User: What is the target?

Expert: It is a lytic polysaccharide monooxygenase from the fungal family Hypoxylaceae, possibly just one domain of the protein.

User: Here are the sequences.

Target: MQVTAFLTTIALAGSALATVPSAYINVEASHGGAGNGLTNNTISVPIDTTYTNPTYLNAVSTLYLIGASEGVPVDSITCTPYQSTDGTGTHGLPFNSKTPSYLSTNTVQVGSIVCHTA

Starting minibinder, 83 residues: DETLENYIIFGLGDNPEDFGRLSERRQLEIARAIFDSLAGGRASERDARRIVRRFVRDVRRARSADEILRAFRRLFRDIERAQ

Backbone model:
């Protein structure tokens, strides 16, 4: 209860007090291909970091920027998905609130995501 | 240039025949997203529509994965020139 409750409470209660500037990204995966068998998961990606998530980024079809933490203008954010885990080299389409990153008609593994503000 | 070709290789180019089997509407949506991401507003709406429509026509006429990949390479070159 208590250790899990601390983590859950921090995630639920701390969002108004936590000022880590973040991009909210919807991770869409088409497991049946061509838009079939869709799953969607939302992740919080801190701005100016090299973000990794082997659980949610191991199978990605499309990435959508859907929001931002308090005080971060969502329209100022651009994110780039990288094949590597270190935010360098081969990458998919940069994406923002108006333009998603279409990566695959099936899924590809995304090693990292890097988001910056204008 | 090499960065743009890596773009094709990472995602959209690894399944060219699957891309060719998408509906025309879906192909247009994806091609327009590619255009908007790379051009960043530095190209006209007329060029966007012309380039995207030509790309989708080339994909729908393609008979092989290689022809689809050539359509993607042309798309990236056309976007670069339109900036």
């Amino acid at each position: 209860m208590q250790v899990t409750a601390f983590l859950t409470t921090i995630a639920l209660a701390g969002s108004a007090l936590a000022t880590v500037p973040s991009a909210y990204i919807n991770v869409e995966a088409s497991h049946g291909g061509a838009g079939n068998g869709l799953t969607n998961n939302t992740i919080s990606v801190p701005i100016d970091t090299t973000y990794t998530n082997p659980t949610y980024l191991n199978a990605v079809s499309t990435l959508y920027l859907i929001g931002a933490s308090e005080g971060v203008p969502v329209d100022s954010i651009t994110c780039t998905p990288y094949q590597s885990t270190d935010g360098t080299g081969t990458h998919g389409l940069p994406f923002n609130s108006k333009t998603p990153s279409y990566l695959s008609t099936n899924t590809v593994q995304v090693g990292s995501i890097v988001c910056h503000t204008a | 240039d090499e960065t743009l070709e890596n773009y094709i290789i990472f995602g959209l180019g690894d399944n060219p025949e699957d891309f060719g089997r998408l509906s025309e509407r879906r192909q247009l949506e994806i091609a327009r997203a590619i255009f908007d991401s790379l051009a960043g507003g530095r190209a006209s709406e007329r060029d966007a529509r012309r380039i995207v429509r030509r790309f989708v026509r080339d994909v729908r006429r393609a008979r092989s994965a290689d022809e689809i990949l050539r359509a993607f390479r042309r798309l990236f070159r056309d976007i670069e020139r339109a900036q």

Where does the binder sit?

Expert: On a site made mostly of loops. The binder's first helix lies along target T90 to P94, its third helix meets target L93 and Y102, and the stretch between reaches target A34 and T105. Nothing here is measured: every structure and outcome is a prediction. Each candidate is compared with the reference, the best design so far.

User: What do Y7H and L22N do?

Expert: The modelled interface deteriorates, and the candidate has no reliable placement. Binder Y7, in the first helix, lies along target H91 to P94, while the binder's loop residue L22 touches target A34 and T105. Both swaps shed nonpolar surface, which may be the cost, but their effects cannot be separated.

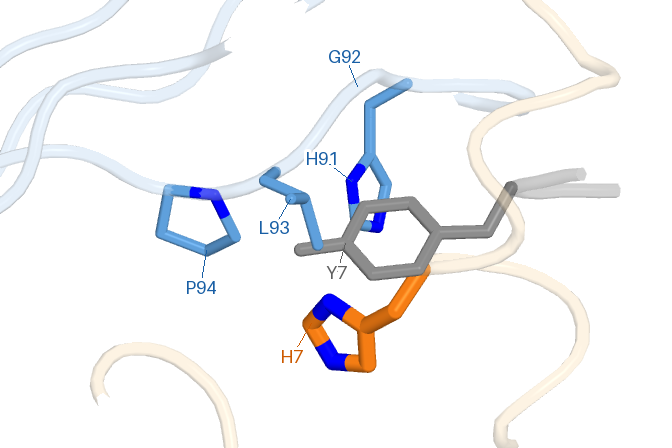
Y7H near target H91, G92, L93 and P94, with the old side chain gray, the new one orange and target residues blue. Each close-up shows one of several predicted models, with close polar atoms joined by dashes; the text goes by what most predictions agree on, which may be fewer bonds.

User: And N6D with F10W?

Expert: The modelled interface improves, making this candidate the reference. Binder D6 touches target T90, as the asparagine does. W10 keeps phenylalanine's contacts with target Q83, T90 to G92 and L103, and adds Y82, V108 and V110, suggesting that the larger ring fills more of the site. Binder Y7 leaves target H91 and hydrogen-bonds to the target Y102 backbone. This pair alone cannot assign the credit.

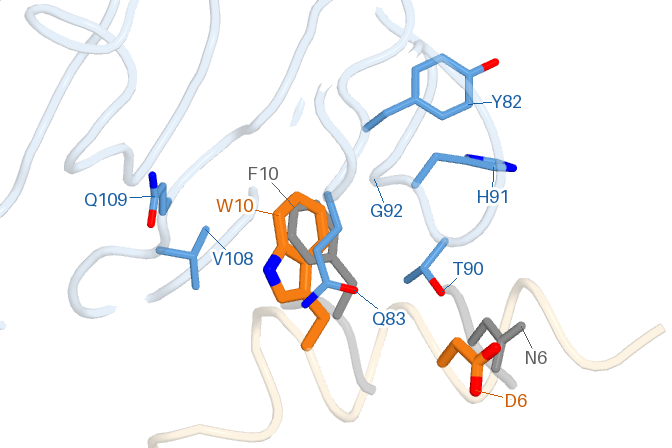
F10W and N6D with target Y82, Q83, T90 to G92, V108 and Q109.

User: What about D18T and F19Y, in the second helix?

Expert: They make the modelled interface deteriorate, leaving the docking uncertain. In the reference, binder D18 grazes target A34 and T105, and F19 rests against T105. Either the lost charge or the added hydroxyl could be responsible.

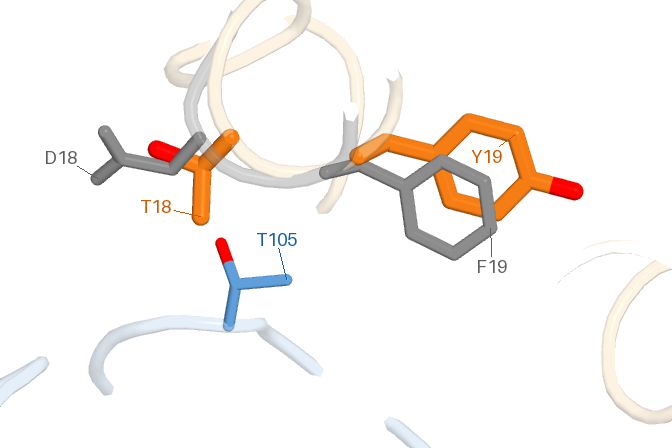
D18T and F19Y beside target T105.

User: How do N15H and D18L fare?

Expert: The modelled interface deteriorates, with no dependable binding position. The binder's loop residue N15 only brushes target S104 to N106, and D18 is similarly peripheral, so the old contacts explain little.

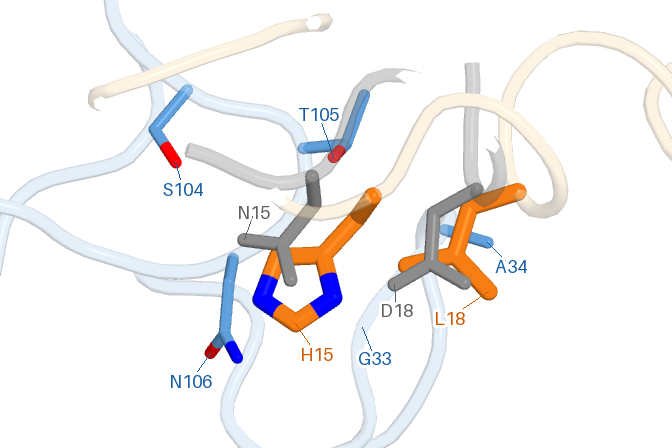
D18L and N15H, laid onto the reference pose, with target G33, A34 and S104 to N106.

User: Suppose N15T accompanies F19Y?

Expert: Again the modelled interface deteriorates and the placement is unsettled. The swaps put a branched side chain near target S104 to N106 and a hydroxyl on the ring beside target T105. F19Y recurs, which makes it a suspect, but it is not isolated.

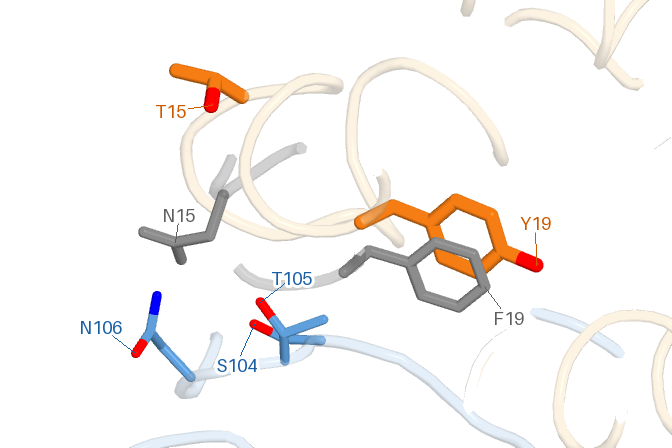
F19Y and N15T near target S104, T105 and N106.

User: What happens with Y7F and L22Q?

Expert: The modelled interface is essentially unchanged, so the reference stays. Binder F7 still covers target G92 and L93 but, lacking a hydroxyl, loses the hydrogen bond to target Y102. Binder position 22 trades target A34 for T105. Unless the swaps offset each other, the ring seems to matter more than its hydroxyl.

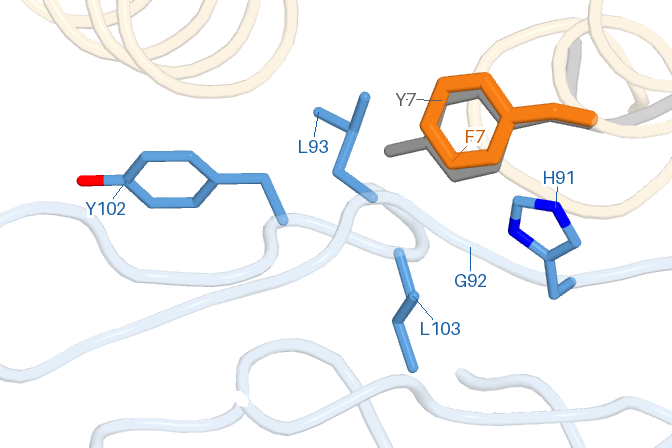
Y7F with target H91 to L93, Y102 and L103.

User: And L12Q with F19L?

Expert: This pair makes the modelled interface deteriorate, and no trustworthy pose emerges. Binder L12, in the first helix, sits against target L103 and S104, with a backbone-to-backbone hydrogen bond to L103. Glutamine could make that bond too, so the cause may be its polarity, or the loss of binder F19's ring beside target T105.

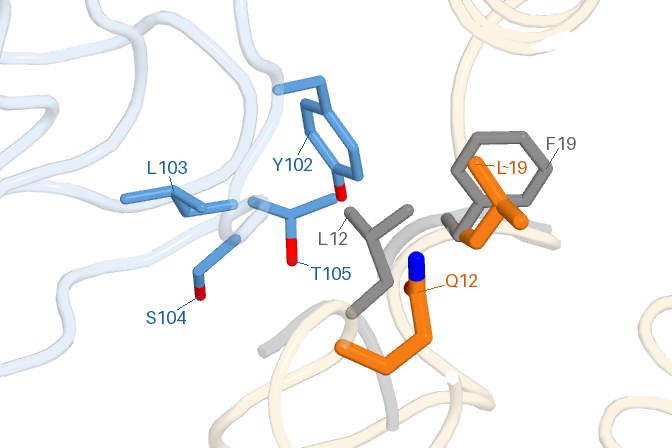
L12Q and F19L alongside target Y102 to T105.

User: What does D6E do alone?

Expert: The modelled interface holds steady, and the reference keeps D6. Both acids touch target T90, so an extra methylene appears to be tolerated.

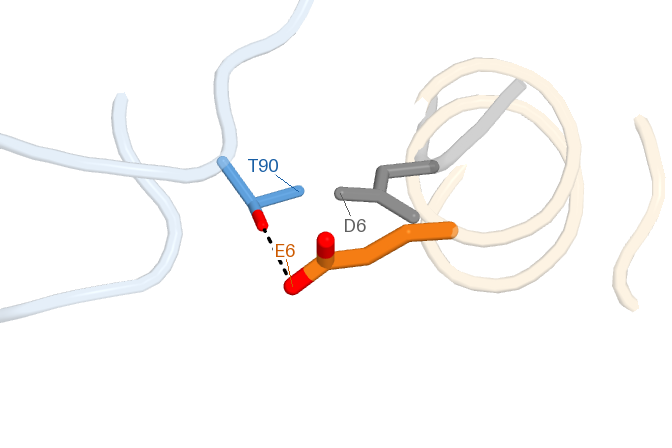
D6E next to target T90.

User: How about W10N and R26I?

Expert: The modelled interface deteriorates sharply, and the binder cannot be placed with confidence. Binder W10 spans a broad patch including target Y82, H91, L103 and V110, which a small amide could hardly cover. R26, in the binder's third helix, merely skims target Y102. Losing the tryptophan is the likelier cause, though both change together.

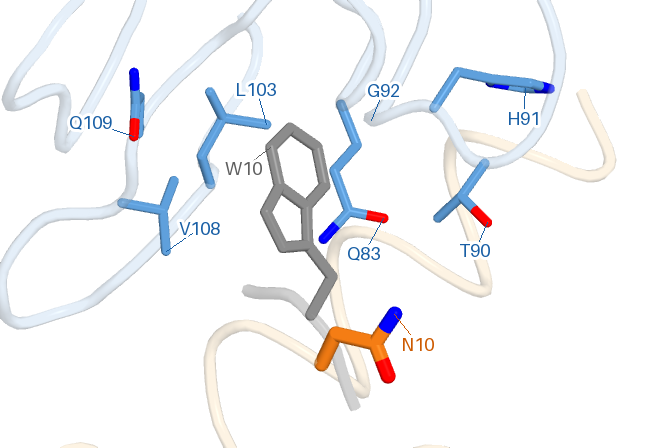
W10N, laid onto the reference pose, with target Q83, T90 to G92, L103, V108 and Q109.

User: What does I9N do, in the first helix?

Expert: The modelled interface improves greatly, and this candidate becomes the reference. Neither side chain makes lasting contact with the target, so the effect appears indirect. The binder G11 backbone gains a hydrogen bond to target S104, while binder D18 settles against target T105 and hydrogen-bonds to N106. Binder W10 leaves target G92, and binder F19 leaves T105. The binder may be seating differently, but the contacts do not show why.

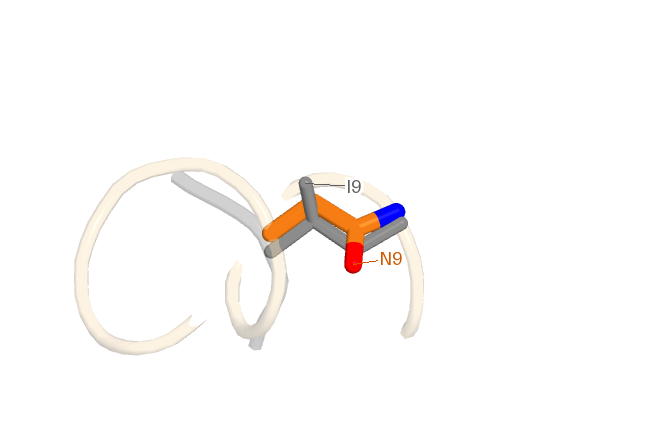
I9N, with no target residue close enough to be drawn.

User: And W10F by itself?

Expert: It makes the modelled interface deteriorate steeply. Phenylalanine keeps most of tryptophan's partners, gaining target P81 and G92 but losing V108. Binder Y7 regains target H91, yet the hydrogen bonds from binder Y7 to target Y102 and binder G11 to target S104 disappear. The larger ring probably holds the helix where those bonds can form.

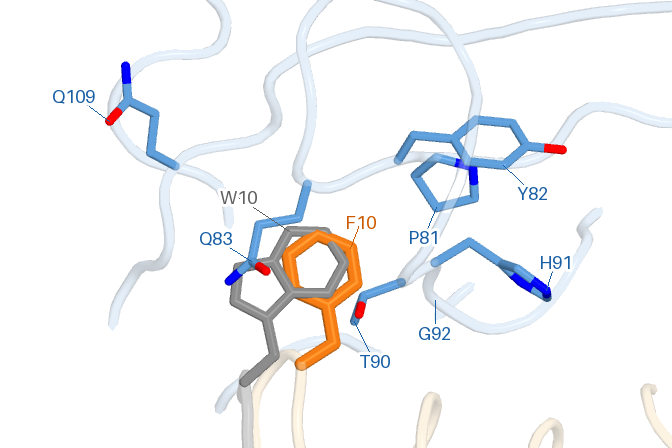
W10F among target P81 to Q83, T90 to G92 and Q109.

User: What about L12Y?

Expert: The modelled interface deteriorates. Binder L12 now leans on target Y102, whereas tyrosine lies against target L103 and S104. Binder A33 also shifts from target P100 to Y102. A compact nonpolar side chain may fit best here, consistent with the glutamine candidate.

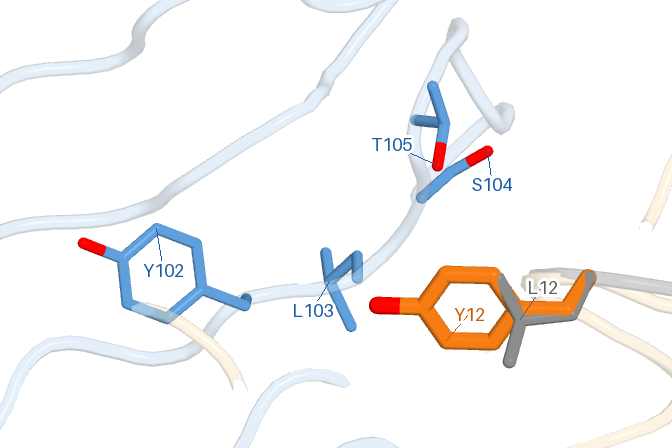
L12Y near target Y102 to T105.

User: How do T3N and E29R turn out?

Expert: With these the modelled interface improves, and both enter the reference. Binder T3, early in the first helix, simply touches target H91. Asparagine keeps that contact, and hydrogen-bonds to the histidine's side chain and backbone. Position 29, in the binder's third helix, has no stable target contact before or after. The new bonds offer an explanation, but neither swap is isolated.

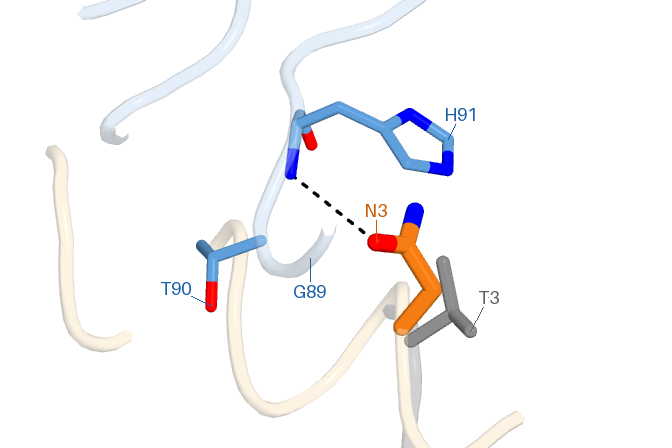
T3N beside target G89, T90 and H91.

User: What follows from Y7S and R26E?

Expert: The modelled interface deteriorates markedly. Binder Y7 covers target G92, L93 and L103 and bonds to the target Y102 backbone, while serine only grazes H91 and L93. Binder position 26 loses its faint contact with target E28, G35 and L38. Binder N3 loosens from target H91, and binder G11 loses its bond to target S104, despite gains by binder W10 and L12. The missing ring is a plausible cause, as is repulsion between the new glutamate and target E28.

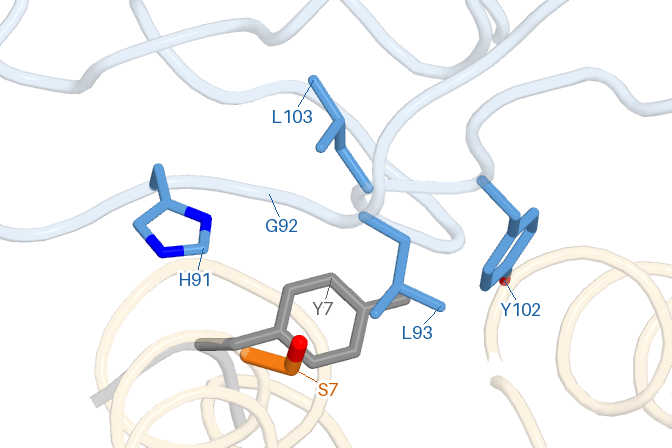
Y7S with target H91 to L93, Y102 and L103.

User: And D18Q with L22W?

Expert: The modelled interface deteriorates by a wide margin. Binder Q18 keeps target T105 but loses A34 and the hydrogen bond to N106. Binder W22 also keeps T105, exchanging target A34 for Y102. Binder Y7 leaves target L103, and the bond from binder G11 to target S104 goes. The bulkier side chains may push the binder out of position.

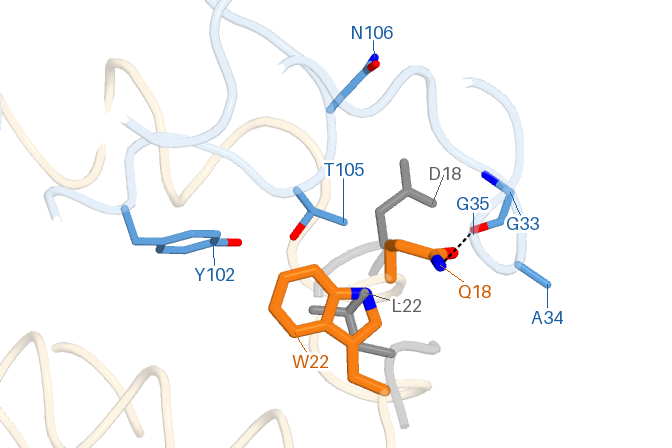
D18Q and L22W with target G33 to G35, Y102, T105 and N106.

User: What about F19Y with R26N?

Expert: A large deterioration of the modelled interface follows. Binder F19 now rests on target Y102, but tyrosine only brushes Y102 and T105. Binder N26 lacks arginine's light contacts around target E28, and binder D18 loses its bond to target N106. Every candidate with F19Y fares worse, hinting that the hydroxyl fits poorly, though another swap always accompanies it.

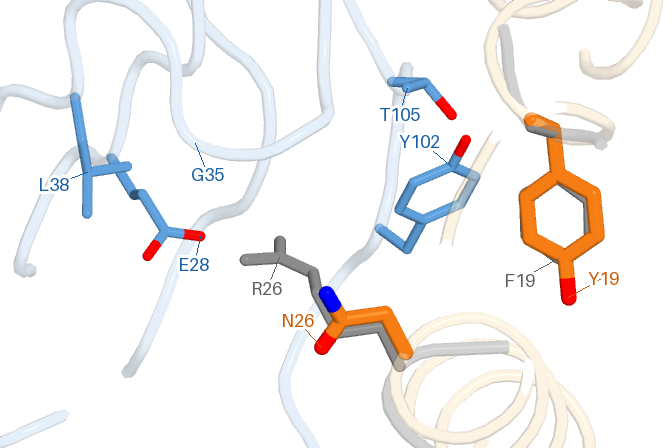
F19Y and R26N with target E28, G35, L38, Y102 and T105.

User: What does I34L do, in the third helix?

Expert: The modelled interface deteriorates severely. Binder I34 sits firmly against target L93, while leucine only skims L93 and Y102, and the bond from binder G11 to target S104 is lost. The two side chains are isomers, so shape probably matters here as well as hydrophobicity.

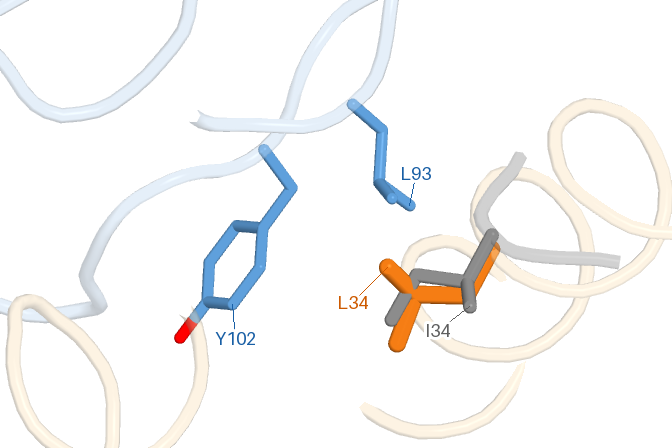
I34L near target L93 and Y102.

User: And N3S?

Expert: The modelled interface is about the same, and the reference keeps N3. Serine makes only glancing contact with target H91 and loses asparagine's hydrogen bonds. Those bonds therefore seem dispensable, which leaves the earlier gain from T3N and E29R unexplained.

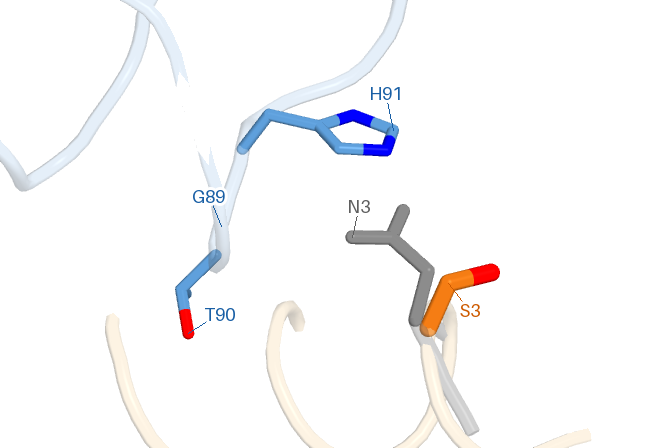
N3S beside target G89, T90 and H91.

User: Which design is best overall?

Expert: The one carrying T3N, N6D, I9N, F10W and E29R. Its modelled interface is confidently predicted and greatly improved over the start.

Final binder: DENLEDYINWGLGDNPEDFGRLSERRQLRIARAIFDSLAGGRASERDARRIVRRFVRDVRRARSADEILRAFRRLFRDIERAQ

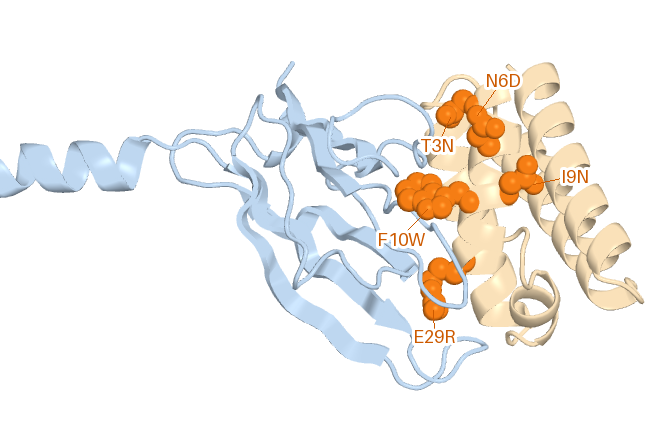
The whole final complex, with the target pale blue, the binder pale orange and side chains that differ from the start as orange spheres.

User: What does this target want from a binder?

Expert: The predictions favor tryptophan at binder position 10, filling the patch around target Y82, H91, L103, V108 and V110. They favor isoleucine at binder 34, against target L93, and leucine at binder 12, against target Y102. Asparagine beats isoleucine at binder 9, despite making no steady contact. Single swaps support each of these.

Paired swaps suggest, less firmly, a tyrosine or phenylalanine ring at binder 7 over target G92 and L93, aspartate at binder 18 bonding to target N106, and phenylalanine at binder 19. The bond from binder G11 to target S104 looks worth preserving, since it appears with a large gain and vanishes in several large losses. Binder 3 accepts asparagine or serine, and binder 6 either acid.

The predictions disfavor a smaller side chain at binder 10, tyrosine at 12 and even the conservative leucine at 34. With less certainty, they also argue against histidine or serine at 7, tyrosine at 19, tryptophan at 22, and replacing binder D18 or R26.